# Minibinder mutations against a bacterial HD/PDEase domain-containing protein

Target sequence: MELEKKPAALSAKAEDAAAEKVRAEATVYRDAAHRFPDWKGVSAKQIELDRALLDRTEGRVHTLLSHLLVDRTLHHYLSYANVVSVRRLGYNDHGPVHARIVTYNALKILRLLYEGGIRPSLEMEEVGTYEDAQVAVALAAFLHDAGMGITREGHEQWALTLVDPFIQHYLKLVYAEGDPMRAVLRALVHECIVGHMGNVRIHSIEAGVVLVADGTDMTHGRSRIPQMINRDPMIGDIHRYSASAITRVHIGPGERKPVRIAAYMEHVTGLFQVEEVLMHKVKAAPIMQHLEICAYVGDDPPRFYLR

Starting binder sequence: MSRVEQVKPDELLAGLSPAVLRRLRRFSARYVRWYAENGGTPPEKRHLAGFRDQIARIDALLRR

Predicted structure:
Amino acid sequence: MELEKKPAALSAKAEDAAAEKVRAEATVYRDAAHRFPDWKGVSAKQIELDRALLDRTEGRVHTLLSHLLVDRTLHHYLSYANVVSVRRLGYNDHGPVHARIVTYNALKILRLLYEGGIRPSLEMEEVGTYEDAQVAVALAAFLHDAGMGITREGHEQWALTLVDPFIQHYLKLVYAEGDPMRAVLRALVHECIVGHMGNVRIHSIEAGVVLVADGTDMTHGRSRIPQMINRDPMIGDIHRYSASAITRVHIGPGERKPVRIAAYMEHVTGLFQVEEVLMHKVKAAPIMQHLEICAYVGDDPPRFYLR
Amino acid sequence: MSRVEQVKPDELLAGLSPAVLRRLRRFSARYVRWYAENGGTPPEKRHLAGFRDQIARIDALLRR
């Protein structure tokens, strides 16, 4: 199956076969031997997330993801970005697993907003549909950290130098030649990526969804202590320390608002991640008014940041 | 749950640079002031004690 020549519309059986091929190629790619297995490998978590993404999507965004998730060049970009983030700089995961968590969470937030009557900007402005917003959000969320391989500071802008050809390629995969949505969604995906750090003003619901979703990847379980080639082995990141206290992040319907984001932790140290990462991004997002944000420390009642 | 913290926290905290330790200390001190002035329930007292302990550990690290 040629990725560039396949039409967006596939039968259910053809889509199941495409999904199986995606997983098989990911497994083969993972088994390929390289000198740097950590940056080349495909983890069980990545496979689990790919299955979850494909099982919970349909239409154009499903077709997009069935090709995007097995793109070898993008896997290398994201894997190298993660080597830079974790091993060189001592930060949290910014690689293929992080990209998938953000994509999964962004699509969930977009859906919960829509079910709660909050339409994407494309739909509100009569430029596109909810399905078009799903394509933009998934593409932007998956690609947003590719620039970490270039630099941490400004990586959101530098990512575009690496991934814009892929943005154009994948829009051509799911939209016909001459469809104005190719240009519209390219521009929207650029807004989402440029704005995902919360330091550039964003305007769309879709960009707000990606920004907030990036802030929700606060848990890393047991992060490895970074091993630094030719450097001190312990150049730690405050985010690695604080995130180690967070056991779970839940995204679901709120009691009064469409979306609740709840962080669970066993120690107050985890509140640093909620305040300095998640709330920083939430306050910069045009969807802030539609969110409930809370933290649970142990068995204590929740602390609400936004209700 | 303290098991996750017990596995990693001393090593991760000790690995932070002095500048980052001071940033975490300022964050913790803000909560200590807030809970000392506004807290009073058993959960709030536990949170206050937790932040005070973290400040003490940071101060020990900054002195080495």

None of these binders has been made or assayed, so every structure and binding effect is a prediction.

## Val20→Glu and Pro43→Ser

Q: With the starting binder as the template, what do Val20→Glu in helix 2 and Pro43→Ser in helix 3 do?

A: Computed binding goes up, and this variant becomes the template. Val20 packs against target Ile238, whereas Glu20 also reaches Gly236 and Asp237 and hydrogen-bonds to the Ile238 backbone. Ser43 keeps proline's contact with target Asp300 but loses Pro301. The new bond may help, though the binder also shifts and neither mutation is tested alone.

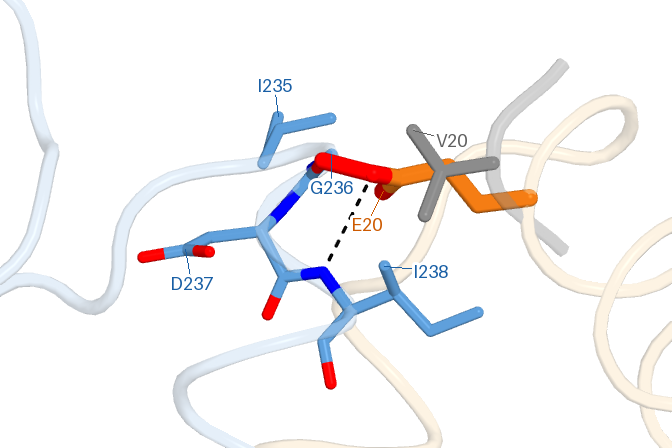
Val20→Glu beside target Gly236, Asp237 and Ile238, with the old side chain gray, the new one orange and target residues blue. In every panel, a dashed line is a polar contact in that particular model; the text goes by what most predictions agree on, which may be fewer bonds.

## Gln6→Asp, Pro9→Gln and Gln54→Leu

Q: What follows from the loop mutations Gln6→Asp and Pro9→Gln, together with Gln54→Leu in helix 3?

A: Predicted affinity rises, and all three carry forward. Leu54 trades a hydrogen bond to target Tyr241 for packing against Tyr241 and Thr269, surfaces that plausibly suit a nonpolar side chain. Gln9 bonds to the backbone of target Ser244, which proline only grazes. Asp6 leaves target Arg224 and brushes His267. Their separate contributions are unknown.

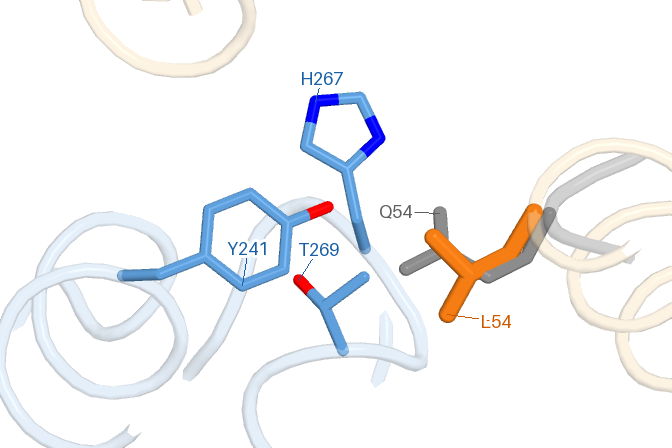
Gln54→Leu with target Tyr241, His267 and Thr269.

## Leu12→Ile, Arg30→His and His47→Trp

Q: How does a variant with Leu12→Ile, Arg30→His and His47→Trp, one in each helix, fare?

A: It is a far poorer predicted binder, so the template stays. His30 loses arginine's salt bridge to target Glu275. Trp47 keeps the hydrogen bond to target Asp300 and extends to Leu271 and Arg303, while Ile12 still meets target Tyr241. The lost charge pair or tryptophan's bulk could be responsible.

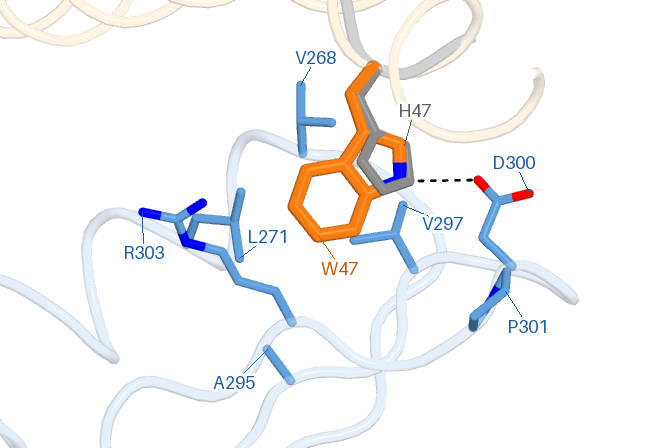
His47→Trp among target Val268, Leu271, Val297, Asp300 and Arg303.

## Tyr31→Gln

Q: What does Tyr31→Gln in helix 2 do?

A: Computed binding goes up sharply, giving a new template. Tyrosine lies against target Leu271, Glu275 and Arg303 and hydrogen-bonds to Glu275 and Tyr305. Glutamine bonds to Glu275 and Arg303, and its amide, both donor and acceptor, seems well matched to that oppositely charged pair.

The binder also repositions. Its Arg30 gains a salt bridge to target Glu276, Trp34 meets target Arg303, and Thr41 meets target Pro301, while binder Gln9, Leu13 and Leu16 lose contacts.

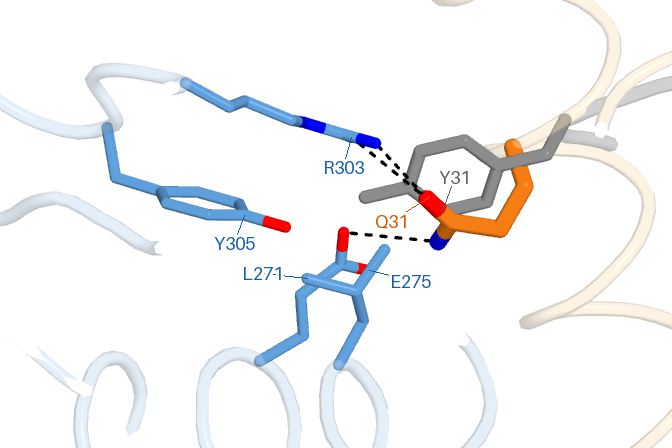
Tyr31→Gln with target Leu271, Glu275, Arg303 and Tyr305.

## Trp34→Asp

Q: How does Trp34→Asp in helix 2 compare with the template?

A: Predicted affinity is about the same, and the mutation is not kept. Tryptophan rests on target Arg303, whereas aspartate finds no lasting partner. The binder shifts, gaining contacts with target Tyr241 and Asp237 and losing others at Asp300 and Pro301. Tryptophan's packing appears dispensable, or else compensated.

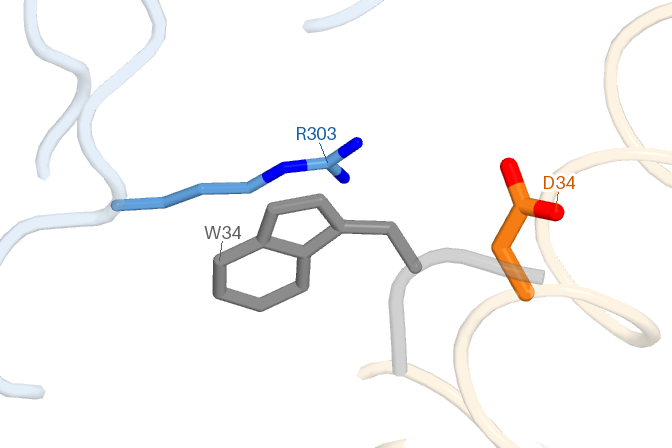
Trp34→Asp beside target Arg303.

## Arg23→Tyr, Trp34→Tyr and His47→Tyr

Q: What happens with Arg23→Tyr and Trp34→Tyr in helix 2, plus His47→Tyr in helix 3?

A: Predicted affinity falls steeply, and the template stands. Tyr23 adds packing against target Ile225, Met228 and Ile235, but replaces the salt bridge to Glu276 with a hydrogen bond. Tyr34 still meets target Arg303, and Tyr47 still bonds to target Asp300. The missing charge at binder position 23 or the larger ring at 47 may outweigh the added packing.

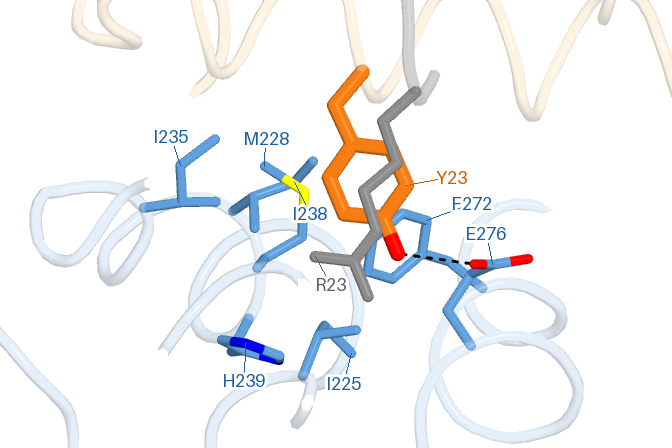
Arg23→Tyr among target Ile225, Met228, Ile235, Phe272 and Glu276.

## His47→Ile

Q: What is the effect of His47→Ile alone?

A: Computed binding goes down a long way, so histidine stays. Isoleucine keeps the contact with target Val268 and adds Val297, but its side chain cannot hydrogen-bond to Asp300, and the binder shifts. This site probably favors a compact ring that can both pack and bond.

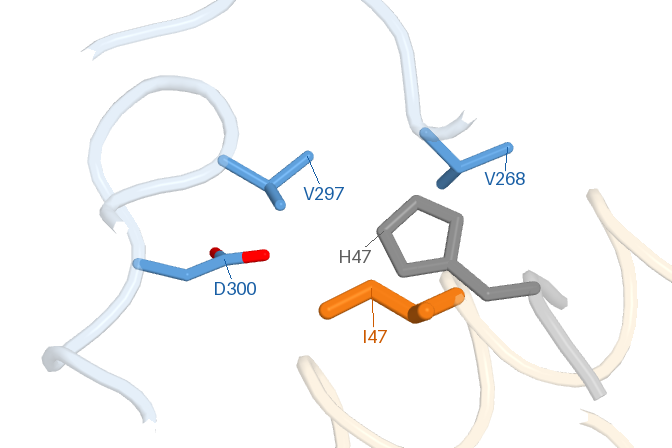
His47→Ile with target Val268, Val297 and Asp300.

## Leu16→Val, Arg30→Lys and Trp34→Glu

Q: How do Leu16→Val, in the loop after helix 1, and Arg30→Lys and Trp34→Glu, in helix 2, work out?

A: They make a much poorer predicted binder and are dropped. Leu16 packs against target Ile238, which the shorter valine only skims. Lys30 pairs with target Glu275 but loses Glu276. Glu34 forms a salt bridge with target Arg303, yet sits near the like charge of Glu275. The binder also moves, and any of these changes could contribute.

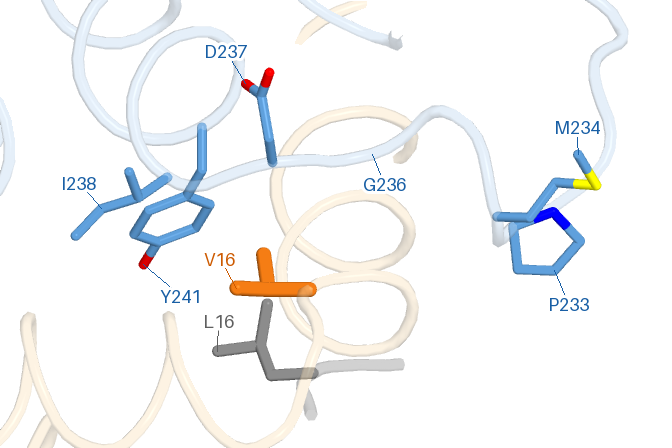
Leu16→Val near target Gly236, Asp237, Ile238 and Tyr241.

## Leu16→Lys and Phe51→Asn

Q: What comes of pairing Leu16→Lys with Phe51→Asn in helix 3?

A: Predicted affinity falls greatly, leaving the template unchanged. Lys16 exchanges packing on target Ile238 for a hydrogen bond to the Gly236 backbone. Asn51 hardly reaches target Val268, where phenylalanine sits. Losing nonpolar contact is a likely cause, at either site or both.

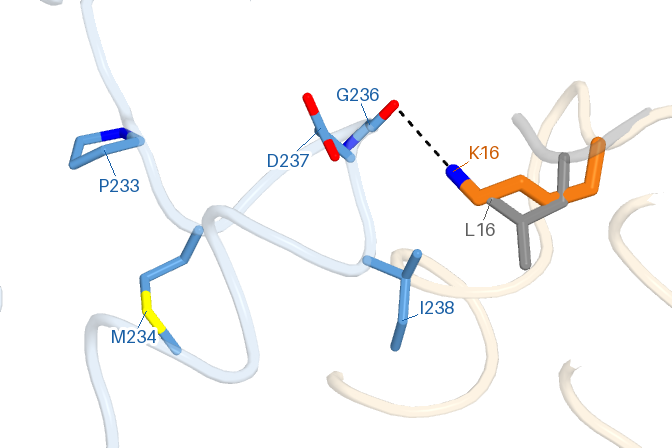
Leu16→Lys near target Gly236, Asp237 and Ile238.

## Leu12→Val

Q: What does Leu12→Val in helix 1 do?

A: Computed binding holds roughly level, and the template keeps leucine. Both side chains lie against target Tyr241, which suggests that a smaller nonpolar group is enough here.

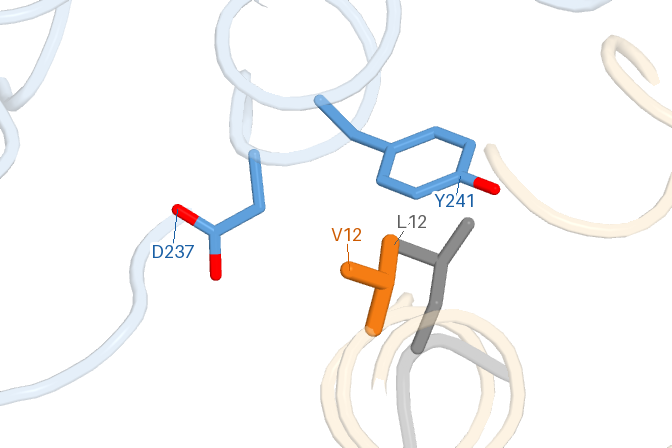
Leu12→Val with target Asp237 and Tyr241.

## Leu12→Val, Glu20→Thr and His47→Glu

Q: What if Leu12→Val comes with Glu20→Thr and His47→Glu?

A: The variant is a far poorer predicted binder and is set aside. Glu47 replaces histidine's hydrogen bond with a negative charge beside target Asp300, and the shifted binder's Ser43 loses its bond there too. Thr20 packs on target Asp237 and Ile238, in a region Glu20 now only grazes, and Val12 stays on target Tyr241. Repulsion is a plausible cause, though it is not isolated.

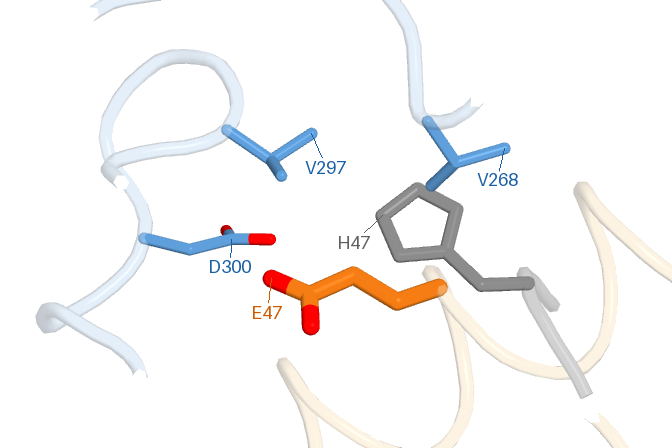
His47→Glu with target Val268, Val297 and Asp300.

## Arg30→Lys and Gln31→Ile

Q: How does the binder respond to Arg30→Lys and Gln31→Ile, neighbors in helix 2?

A: Computed binding goes down heavily, and neither is kept. In the template, Arg30 pairs with target Glu275 and Glu276, and Gln31 bonds to target Glu275 and Arg303. Isoleucine's side chain cannot form such bonds, which may matter, but the variant cannot be placed reliably, so its contacts are unknown.

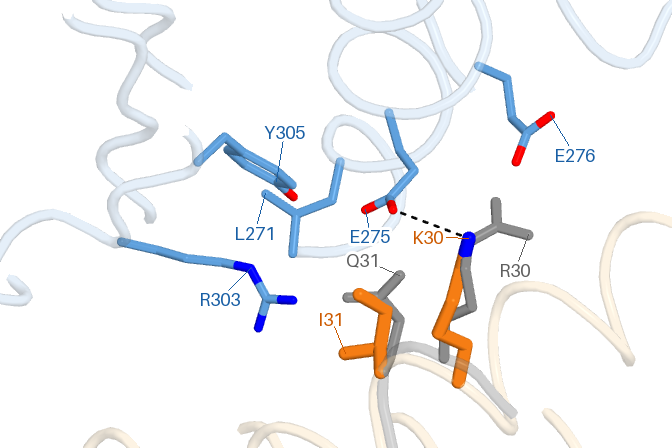
Gln31→Ile and Arg30→Lys with target Glu275, Glu276 and Arg303.

## Phe27→Asp and Trp34→Gln

Q: What results from Phe27→Asp and Trp34→Gln in helix 2?

A: Predicted affinity falls far below that of the template, which stays. Phe27 nestles against target Leu271, Phe272 and Glu275, and Trp34 against target Arg303. The variant's placement is too uncertain to give contacts. Since binder position 34 tolerates aspartate, suspicion falls on Asp27, which would remove a ring and put an acid near target Glu275.

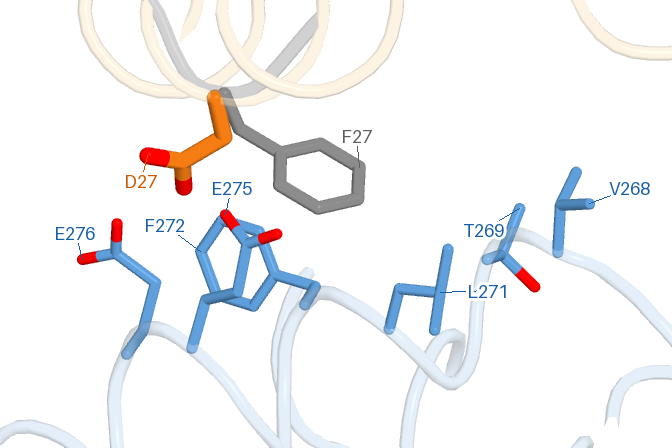
Phe27→Asp, with the variant overlaid on the template's pose, near target Leu271, Phe272 and Glu275.

## Glu44→Met

Q: Where does Glu44→Met in helix 3 leave the binder?

A: Computed binding is essentially unchanged, and glutamate remains. Methionine packs against target Asp300 and Pro301, which glutamate only brushes, while binder Thr41 loses its contact with Pro301. The gain and loss may cancel.

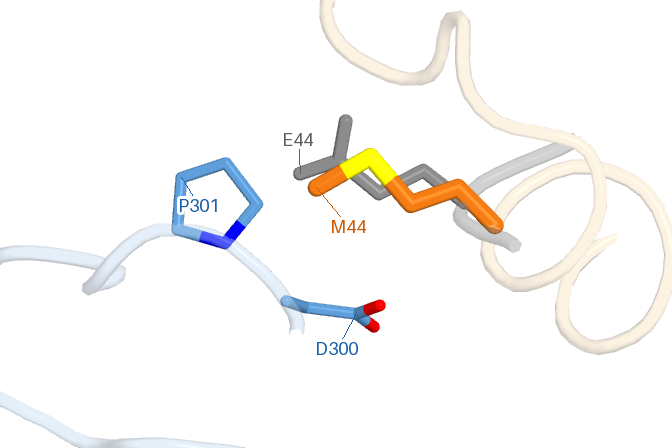
Glu44→Met beside target Asp300 and Pro301.

## Lys8→Val and Leu12→Val

Q: What happens when Lys8→Val, in the loop before helix 1, accompanies Leu12→Val?

A: This is a better predicted binder, and both mutations are kept. Lys8 has no stable partner, whereas Val8 lightly touches target Thr269. As the binder shifts, Val12 leaves target Tyr241, Ser2 meets target His267, and Val7 meets target His267 and Thr269. Because Leu12→Val alone is neutral, Val8 probably matters, perhaps by helping the loop settle.

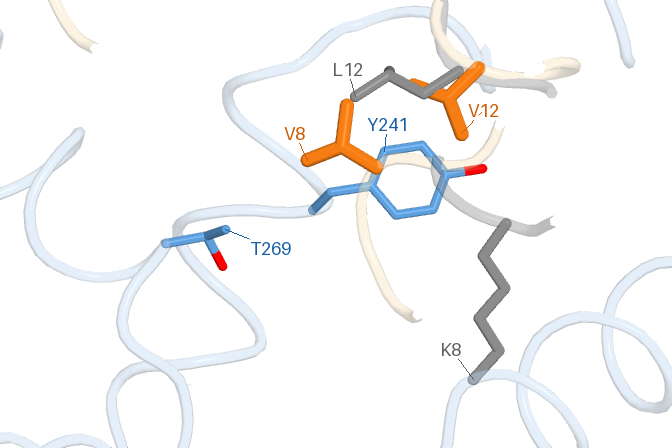
Leu12→Val and Lys8→Val, with the old binder overlaid on the new pose, near target Tyr241 and Thr269.

## What the predictions favor

The best design is a far better predicted binder than the start. It carries Gln6→Asp, Lys8→Val, Pro9→Gln, Leu12→Val, Val20→Glu, Tyr31→Gln, Pro43→Ser and Gln54→Leu.

Its sequence: MSRVEDVVQDEVLAGLSPAELRRLRRFSARQVRWYAENGGTPSEKRHLAGFRDLIARIDALLRR

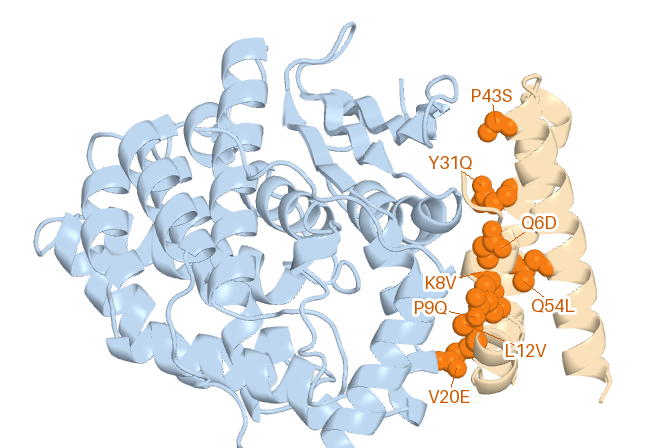
The final complex, with the target pale blue, the binder pale orange and side chains that differ from the start as orange spheres.

Binder helices 2 and 3 carry most of the modelled interface. The clearest preferences, each backed by a single mutation, are a glutamine amide at 31, bonding to target Glu275 and Arg303, and histidine at 47, packing on target Val268 and bonding to Asp300.

Combined mutations suggest keeping arginines at 23 and 30 for the target's acidic Glu275–Glu276 patch, an aromatic ring at 27 for target Leu271 and Phe272, and another at 51 for target Val268. Binder Ser43 adds a hydrogen bond to target Asp300, and the N-terminal loop, with valine at 8, packs near target His267 and Thr269. Binder positions 12, 34 and 44 tolerate the single mutations tried.

The predictions disfavor variants that put acids at binder positions 27 or 47, strip away central nonpolar contacts, or give up the salt bridges of Arg23 and Arg30 or the hydrogen bond of His47, even when they gain packing.